# Minibinder variants against an HTH arsR-type domain-containing protein

The target was an HTH arsR-type domain-containing protein from Actinomycetes.

Target sequence: MSNQDRLPDVADEACCTPLVQEPLSVDATVELARMFKAMGDPVRLRLLSLVASHAGGEACVCDISGSFDLSQPTISHHLKVLRQAGLLDCERRGTWVYYWVIPAALQQLSSILSSADPTADTLVIA

Starting binder sequence: NELLRRAFYNFQAYIMERVFEIIGYEAGGLGVDELSEDIKEFLEELDKDFKELGRDLARAKSKEEIREIFERYERRILRRAERFERRRNQ

The two are predicted to dock like this:
Amino acid sequence: MSNQDRLPDVADEACCTPLVQEPLSVDATVELARMFKAMGDPVRLRLLSLVASHAGGEACVCDISGSFDLSQPTISHHLKVLRQAGLLDCERRGTWVYYWVIPAALQQLSSILSSADPTADTLVIA
Amino acid sequence: NELLRRAFYNFQAYIMERVFEIIGYEAGGLGVDELSEDIKEFLEELDKDFKELGRDLARAKSKEEIREIFERYERRILRRAERFERRRNQ
């Protein structure tokens, strides 16, 4: 059926564990590149850090806007870049809009930045 | 007043989503300094509208006046976005 009838490739002569088990798929590369491009701005990195550092992992739009010396349209631009990249999501709850970092996005980023050793530090945005 | 502050930030977030939809805004991964000059000028115009809204809300004396102020600014801002979209698409 497929060329995978053979045993998985185990580097029987190698003594070292690679940092990752497999190269990224094309689809994973596209997704991750989108996220890195969105994070490649100091304001957006601060926004992510602010939201991730809030109690419960959620920040209201009021706290976000009040933490920056930027206009609301500028903040909204950055929030849209982060949402379109799949890093943030939001929800209206009564009279407030809340933002949070998408947990699956954090897992994806952590997995490619960490070593195969589970005791190694991962990238922490919070 | 805390409720009015909440309404003001909520309105701004809501309006910005409506504006971005009207103008077909594709943010990409750009920083603000990488935006075209017409986009930067437009965002500055919106900030002026929001600042004027904040001042008008601070002087409002009734719940009915607050509602009328929000409605007036919604129409004004959405019309500004429509004019901007038409100019960009020439």

All structures and effects on binding were computed rather than measured, with each outcome reflecting how a predictive model judged the interface.

## F20T and L30Q

With F20T and L30Q, predicted affinity fell sharply from that of the starting design, which remained the template (the best design so far). On binder helix 1, Phe20 had rested against target Ser76, His77 and Lys80, whereas the smaller threonine reached only Lys80. In the binder's loop, Gln30 kept a backbone hydrogen bond to target His77 but lost the one to Arg44, and binder Tyr25 lost its hydrogen bond to His77. Either change could have been responsible.

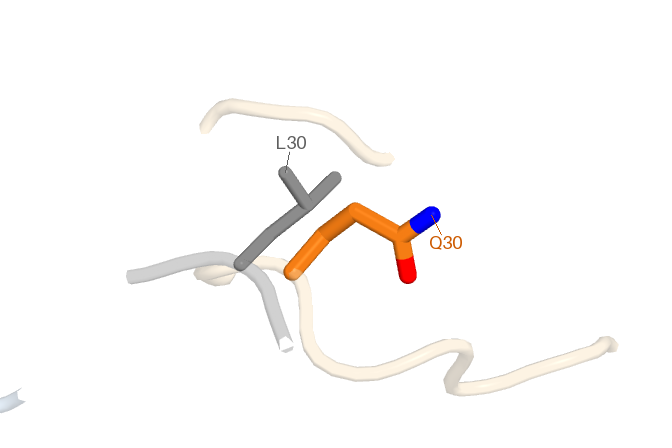
L30Q is shown with the old side chain gray and the new one orange; target residues, blue in other close-ups, are too distant to appear. The close-ups each come from a single predicted structure, whose polar contacts are dashed; a bond that most other predictions lack is treated as absent in the text.

## F20N and D47G

The variant carrying F20N and D47G underperformed the template in silico by a wide margin. Binder Asn20, like threonine, retained target Lys80 but gave up Ser76 and His77. On binder helix 2, Asp47 had lain against target Ser71 and Pro73, while glycine only grazed Pro73. Lost aromatic packing was a plausible cause, although glycine can also destabilize a helix.

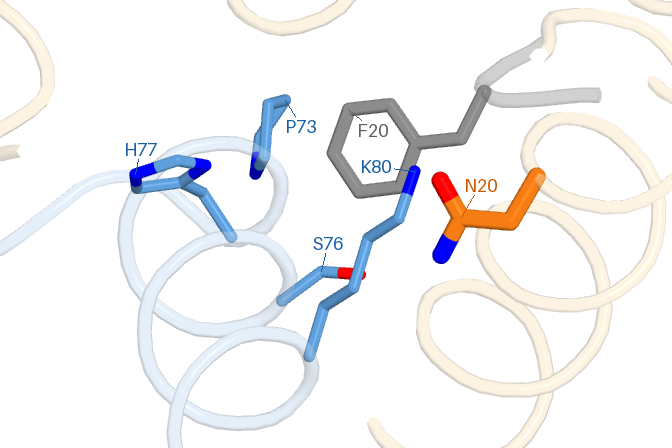
F20N is shown with target Pro73, Ser76, His77 and Lys80.

## Y9F and Y14F

Y9F and Y14F together left predicted affinity about level and were not kept. Binder Phe9 covered target Cys62 and Ser65 as tyrosine had, and binder Phe14 settled more closely against target Arg92. Both helix 1 positions kept their rings, and neither hydroxyl appeared essential in this template.

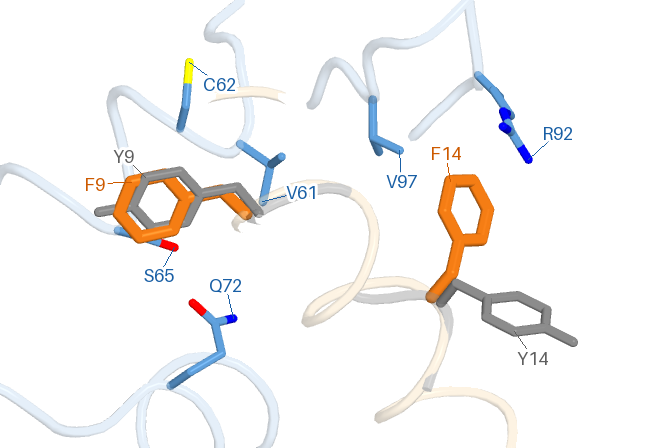
Y9F and Y14F are shown with target Val61, Cys62, Ser65, Gln72, Arg92 and Val97.

## G31S and E85Y

Predicted affinity rose with G31S and E85Y, and this variant became the template. Ser31 in the binder's loop only brushed target Asp41, Arg44 and His77, much as glycine had, and position 85 on helix 3 made no lasting target contact before or after. Elsewhere, binder Tyr25 gained a backbone hydrogen bond to target Gln84, binder Tyr14 met target Arg92, and binder Val32 shifted from target His78 to His77. Any benefit may have been indirect, since the changed residues' own contacts did not explain it.

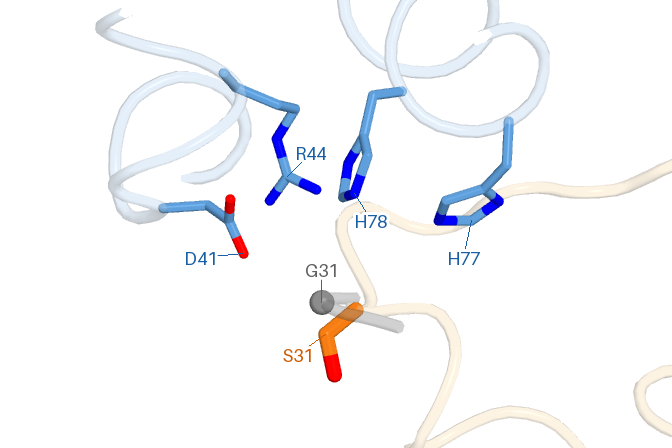
G31S is shown with target Asp41, Arg44, His77 and His78.

## D33E and L43F

The pair D33E and L43F was computed to be favorable and was carried into the template. On binder helix 2, Leu43 had touched only target Pro73, while phenylalanine extended to His77 as well. Binder Leu46 also gained contact with Pro73 and binder Val32 returned to target His78, although the loop lost its backbone hydrogen bonds to target Gln84. Binder position 33 had no steady contact in either form. An aromatic face suits proline and histidine rings, but L43F was not tested alone.

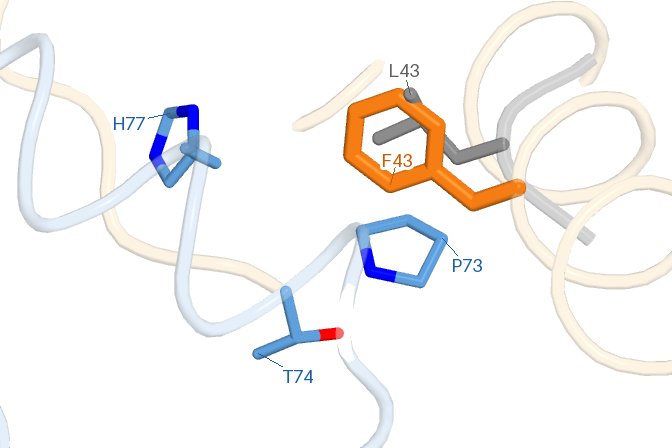
L43F is shown with target Pro73, Thr74 and His77.

## E17W and F43I

Predicted affinity decreased with E17W and F43I, so both were dropped. On binder helix 1, Glu17 had formed a salt bridge with target Arg83; tryptophan instead lay against Cys90, Arg92 and Val97. Binder Ile43 kept target Pro73 but lost His77, and binder Arg18 came close to the like charge of target Arg92. The new packing apparently did not offset these costs.

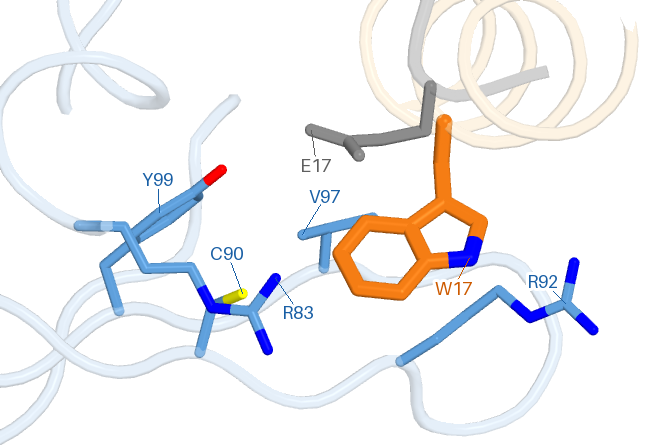
E17W is shown with target Arg83, Cys90, Arg92, Val97 and Tyr99.

## E41Q

E41Q performed about as well as the template in silico and was not adopted. Neither glutamate nor glutamine at this site on binder helix 2 made a persistent target contact, which probably made the charge dispensable.

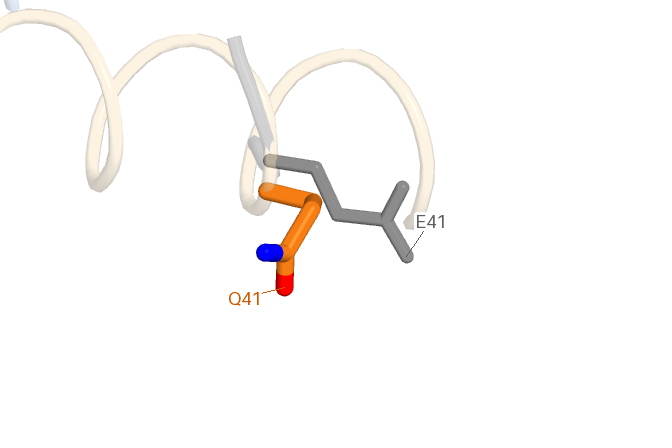
E41Q is shown with no target residue near enough to draw.

## E26D

Predicted affinity held steady with E26D, leaving the template in place. This binder loop residue only skimmed target Gln84 before and after, so shortening it while keeping the charge seemed to disturb little.

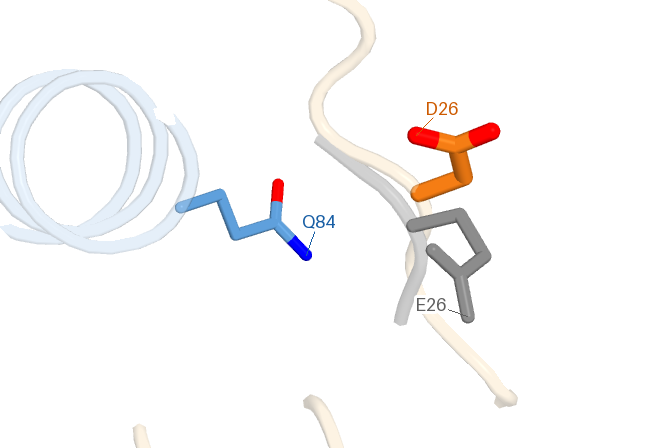
E26D is shown with target Gln84.

## R5F and G29W

R5F with G29W was computed to be roughly neutral and was not retained. Binder Trp29 preserved glycine's backbone hydrogen bond to target Arg44 and added packing against Lys37. Binder Phe5 lost arginine's marginal contact with target Cys62. The loop evidently had room for a large ring, but the added contact brought no net predicted gain in this pairing.

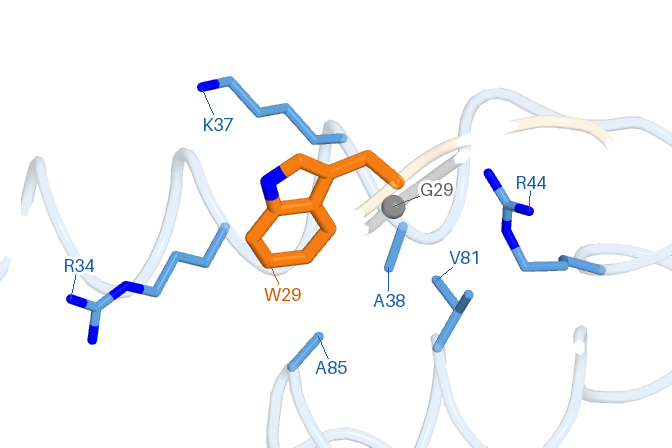
G29W is shown with target Arg34, Lys37, Ala38, Arg44, Val81 and Ala85.

## L46W

The single change L46W caused a large fall in predicted affinity and was discarded. Tryptophan on binder helix 2 sat against target Pro73 just as leucine had, and binder Tyr9 even gained contact with target Gln72. These contacts did not account for the fall, though the bulky ring may have fitted poorly among the binder's helices.

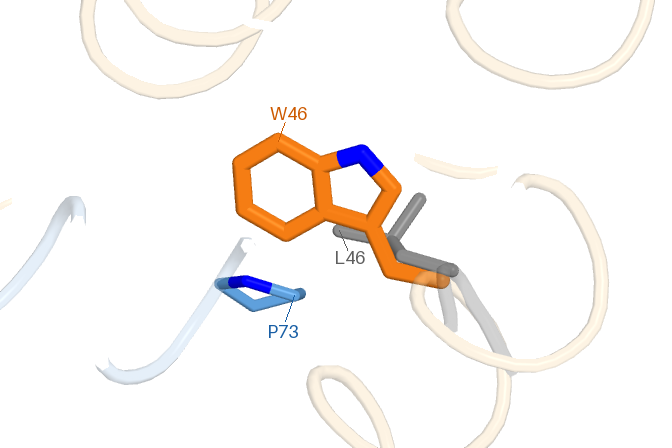
L46W is shown with target Pro73.

## A7I and N10Y

Combining A7I and N10Y was computed to be strongly unfavorable. On binder helix 1, Asn10 had leaned on target Trp96 and hydrogen-bonded to the backbone of Val97. Tyrosine traded these interactions for packing against Arg92, Thr95 and Val97, while binder Ile7 lost alanine's faint contact with Trp96. A short amide is well suited to pairing with a strand's backbone, so its removal may have been costly.

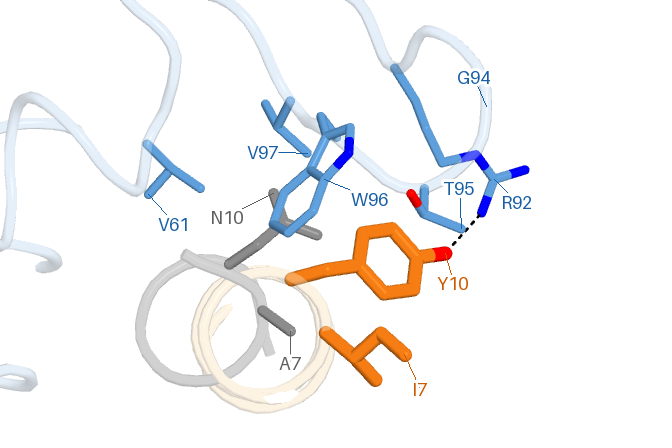
N10Y and A7I are shown with target Val61, Arg92, Gly94, Thr95, Trp96 and Val97.

## Y9Q and L46Y

Predicted affinity decreased steeply with Y9Q and L46Y. Binder Tyr9 had spread across target Cys62, Ser65 and Gly66, whereas glutamine reached only Cys62. Binder Tyr46 scarcely met target Pro73, where leucine had made steady contact. Packing thinned at both sites, and new hydrogen bonds elsewhere, to target Tyr99 and Gln84, apparently could not compensate.

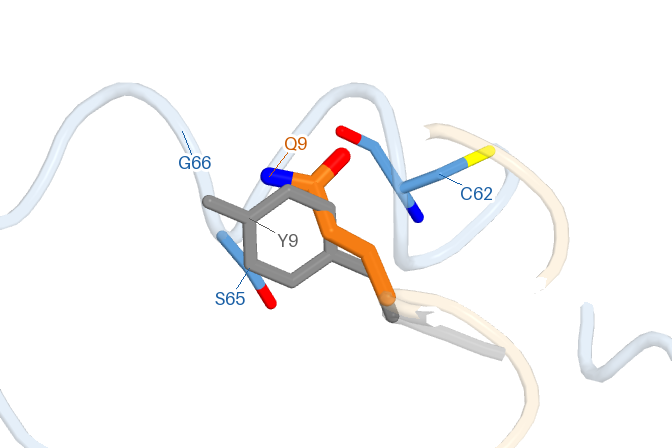
Y9Q is shown with target Cys62, Ser65 and Gly66.

## Y9F and E17I

The Y9F and E17I variant greatly underperformed in silico. It could not be placed reliably on the target, so its contacts were unknown. In the template, binder Tyr9 covered target Cys62, Ser65 and Gly66, and binder Glu17 paired with target Arg83. Because Y9F had been tolerated earlier, the lost charge was the likelier cause, though that comparison involved a different template and partner change.

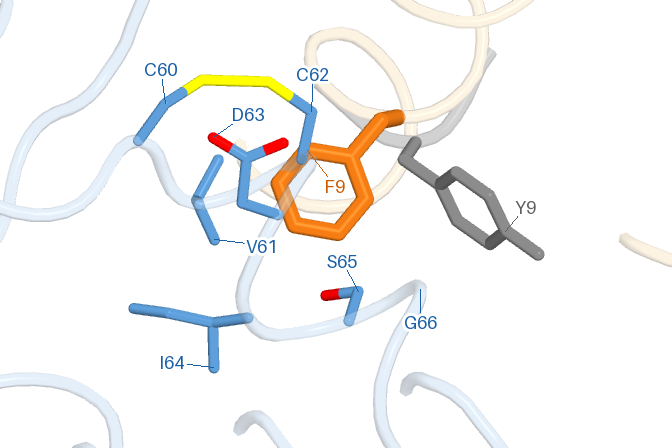
Y9F is shown laid onto the earlier design's pose, with target Cys60 through Gly66.

## M16Y and A27H

With M16Y and A27H, predicted affinity fell far below the template's, and the binding geometry was again uncertain. Binder Met16 had fitted against target Pro73 and Ser76, and binder Ala27 against target Lys80 and Val81. Rigid rings may have crowded sites that suited a flexible chain and a methyl group, but the two effects could not be separated.

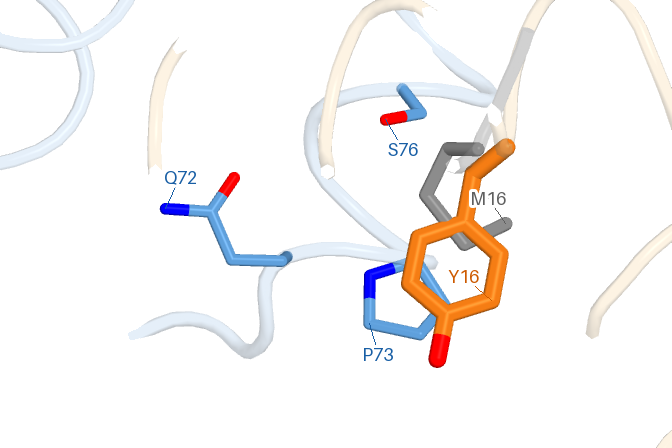
M16Y is shown with target Gln72, Pro73 and Ser76.

## N10Y and A27G

N10Y alongside A27G was computed to be highly unfavorable. Binder Tyr10 hydrogen-bonded to target Arg92 and lay against Arg92, Thr95 and Val97, but again lacked asparagine's bond to the Val97 backbone. Binder Gly27 gave up alanine's packing on target Lys80 and Val81, only glancing off His77 and Val81. Both variants containing Tyr10 fared poorly, which implicated that change without isolating it.

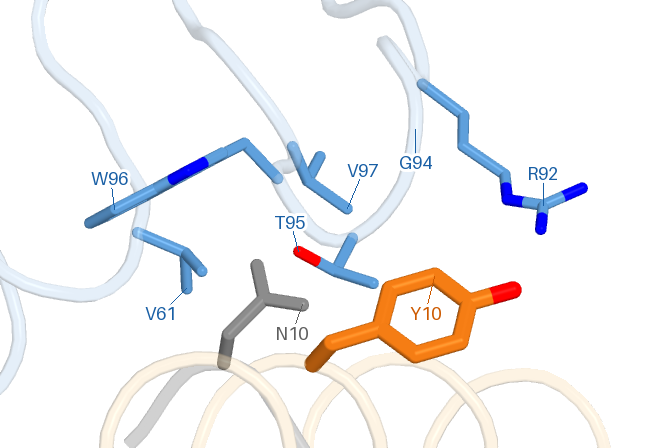
N10Y is shown with target Val61, Arg92, Gly94, Thr95, Trp96 and Val97.

## L30E

L30E made little difference to predicted affinity, and the template stood. Binder Glu30 maintained leucine's hydrogen bonds to target Arg44 and His77. These ran through the backbone, which probably explained why such a different side chain was tolerated, although the earlier Gln30 variant, also changed at position 20, had lost the Arg44 bond.

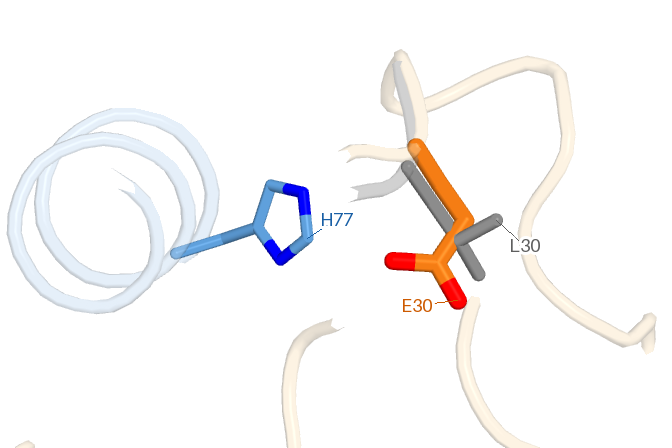
L30E is shown with target His77.

## S31G and L53M

The variant with S31G and L53M roughly matched the template in silico and was not kept. Binder Gly31 made the same slight contacts as serine with target Asp41, Arg44 and His77, and position 53 on helix 2 had no stable target contact either way. This cast doubt on Ser31 as the sole source of the earlier gain.

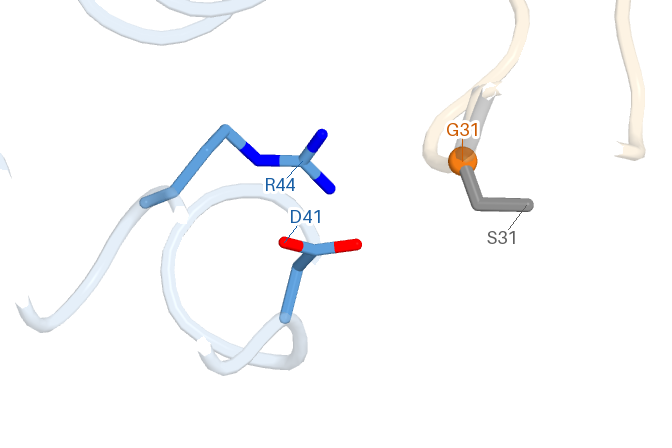
S31G is shown with target Asp41 and Arg44.

## Y14I

Y14I outperformed the template in silico and was adopted. On binder helix 1, Tyr14 had rested on target Arg92, whereas isoleucine packed against Val97. This change was made alone, so the gain belonged to it; a compact, branched hydrocarbon probably suited the nonpolar valine better than an aromatic ring suited the flexible arginine. Binder Ala27 lost contact with target Val81 without cancelling the benefit.

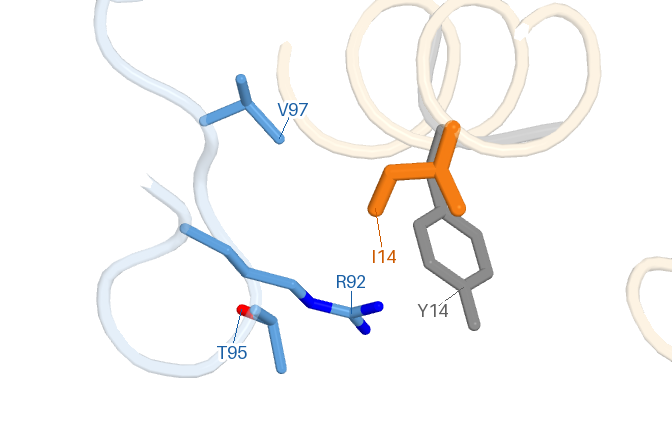
Y14I is shown with target Arg92, Thr95 and Val97.

## The resulting design and the target's preferences

The best design carried Y14I, G31S, D33E, L43F and E85Y. It far outperformed the starting binder in silico, and its interface was predicted with confidence.

Final binder sequence: NELLRRAFYNFQAIIMERVFEIIGYEAGGLSVEELSEDIKEFFEELDKDFKELGRDLARAKSKEEIREIFERYERRILRRAERFYRRRNQ

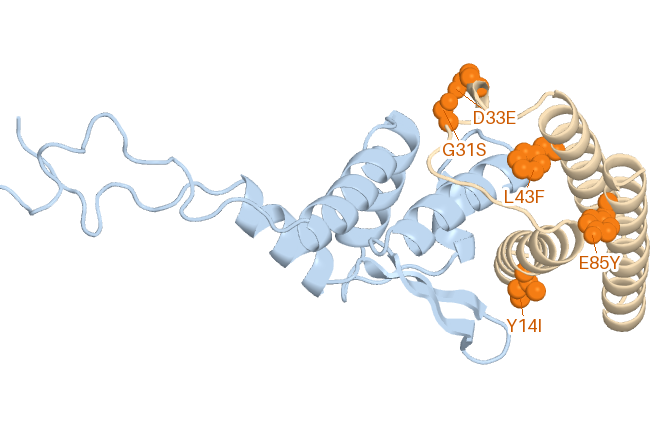
The whole final complex is shown with the target pale blue, the binder pale orange and side chains that differ from the start as orange spheres.

The predictions favored hydrophobic cover along the target helix from Gln72 to Lys80, supplied by binder Met16, Phe20, Phe43, Leu46 and Phe50. Aromatic rings suited positions 20 and 43, while leucine was preferred over tryptophan at 46.

Along binder helix 1, they favored an aromatic residue at 9 against target Cys62 and Ser65, and a branched aliphatic residue at 14 against target Val97. Polar anchors completed this face: binder Asn10 bonded to the backbone of target Thr95 and Val97, while binder Arg6 and Glu17 formed salt bridges with target Asp63 and Arg83, respectively. The binder's loop held target Arg44 and His77 through backbone hydrogen bonds at 29 and 30, where side chains had more freedom.

The predictions argued against small polar residues at binder position 20, large rings at 10, 16 or 46, removing the charge at 17, and replacing Ala27. Apart from L46W, these warnings came from paired changes and remained inferences.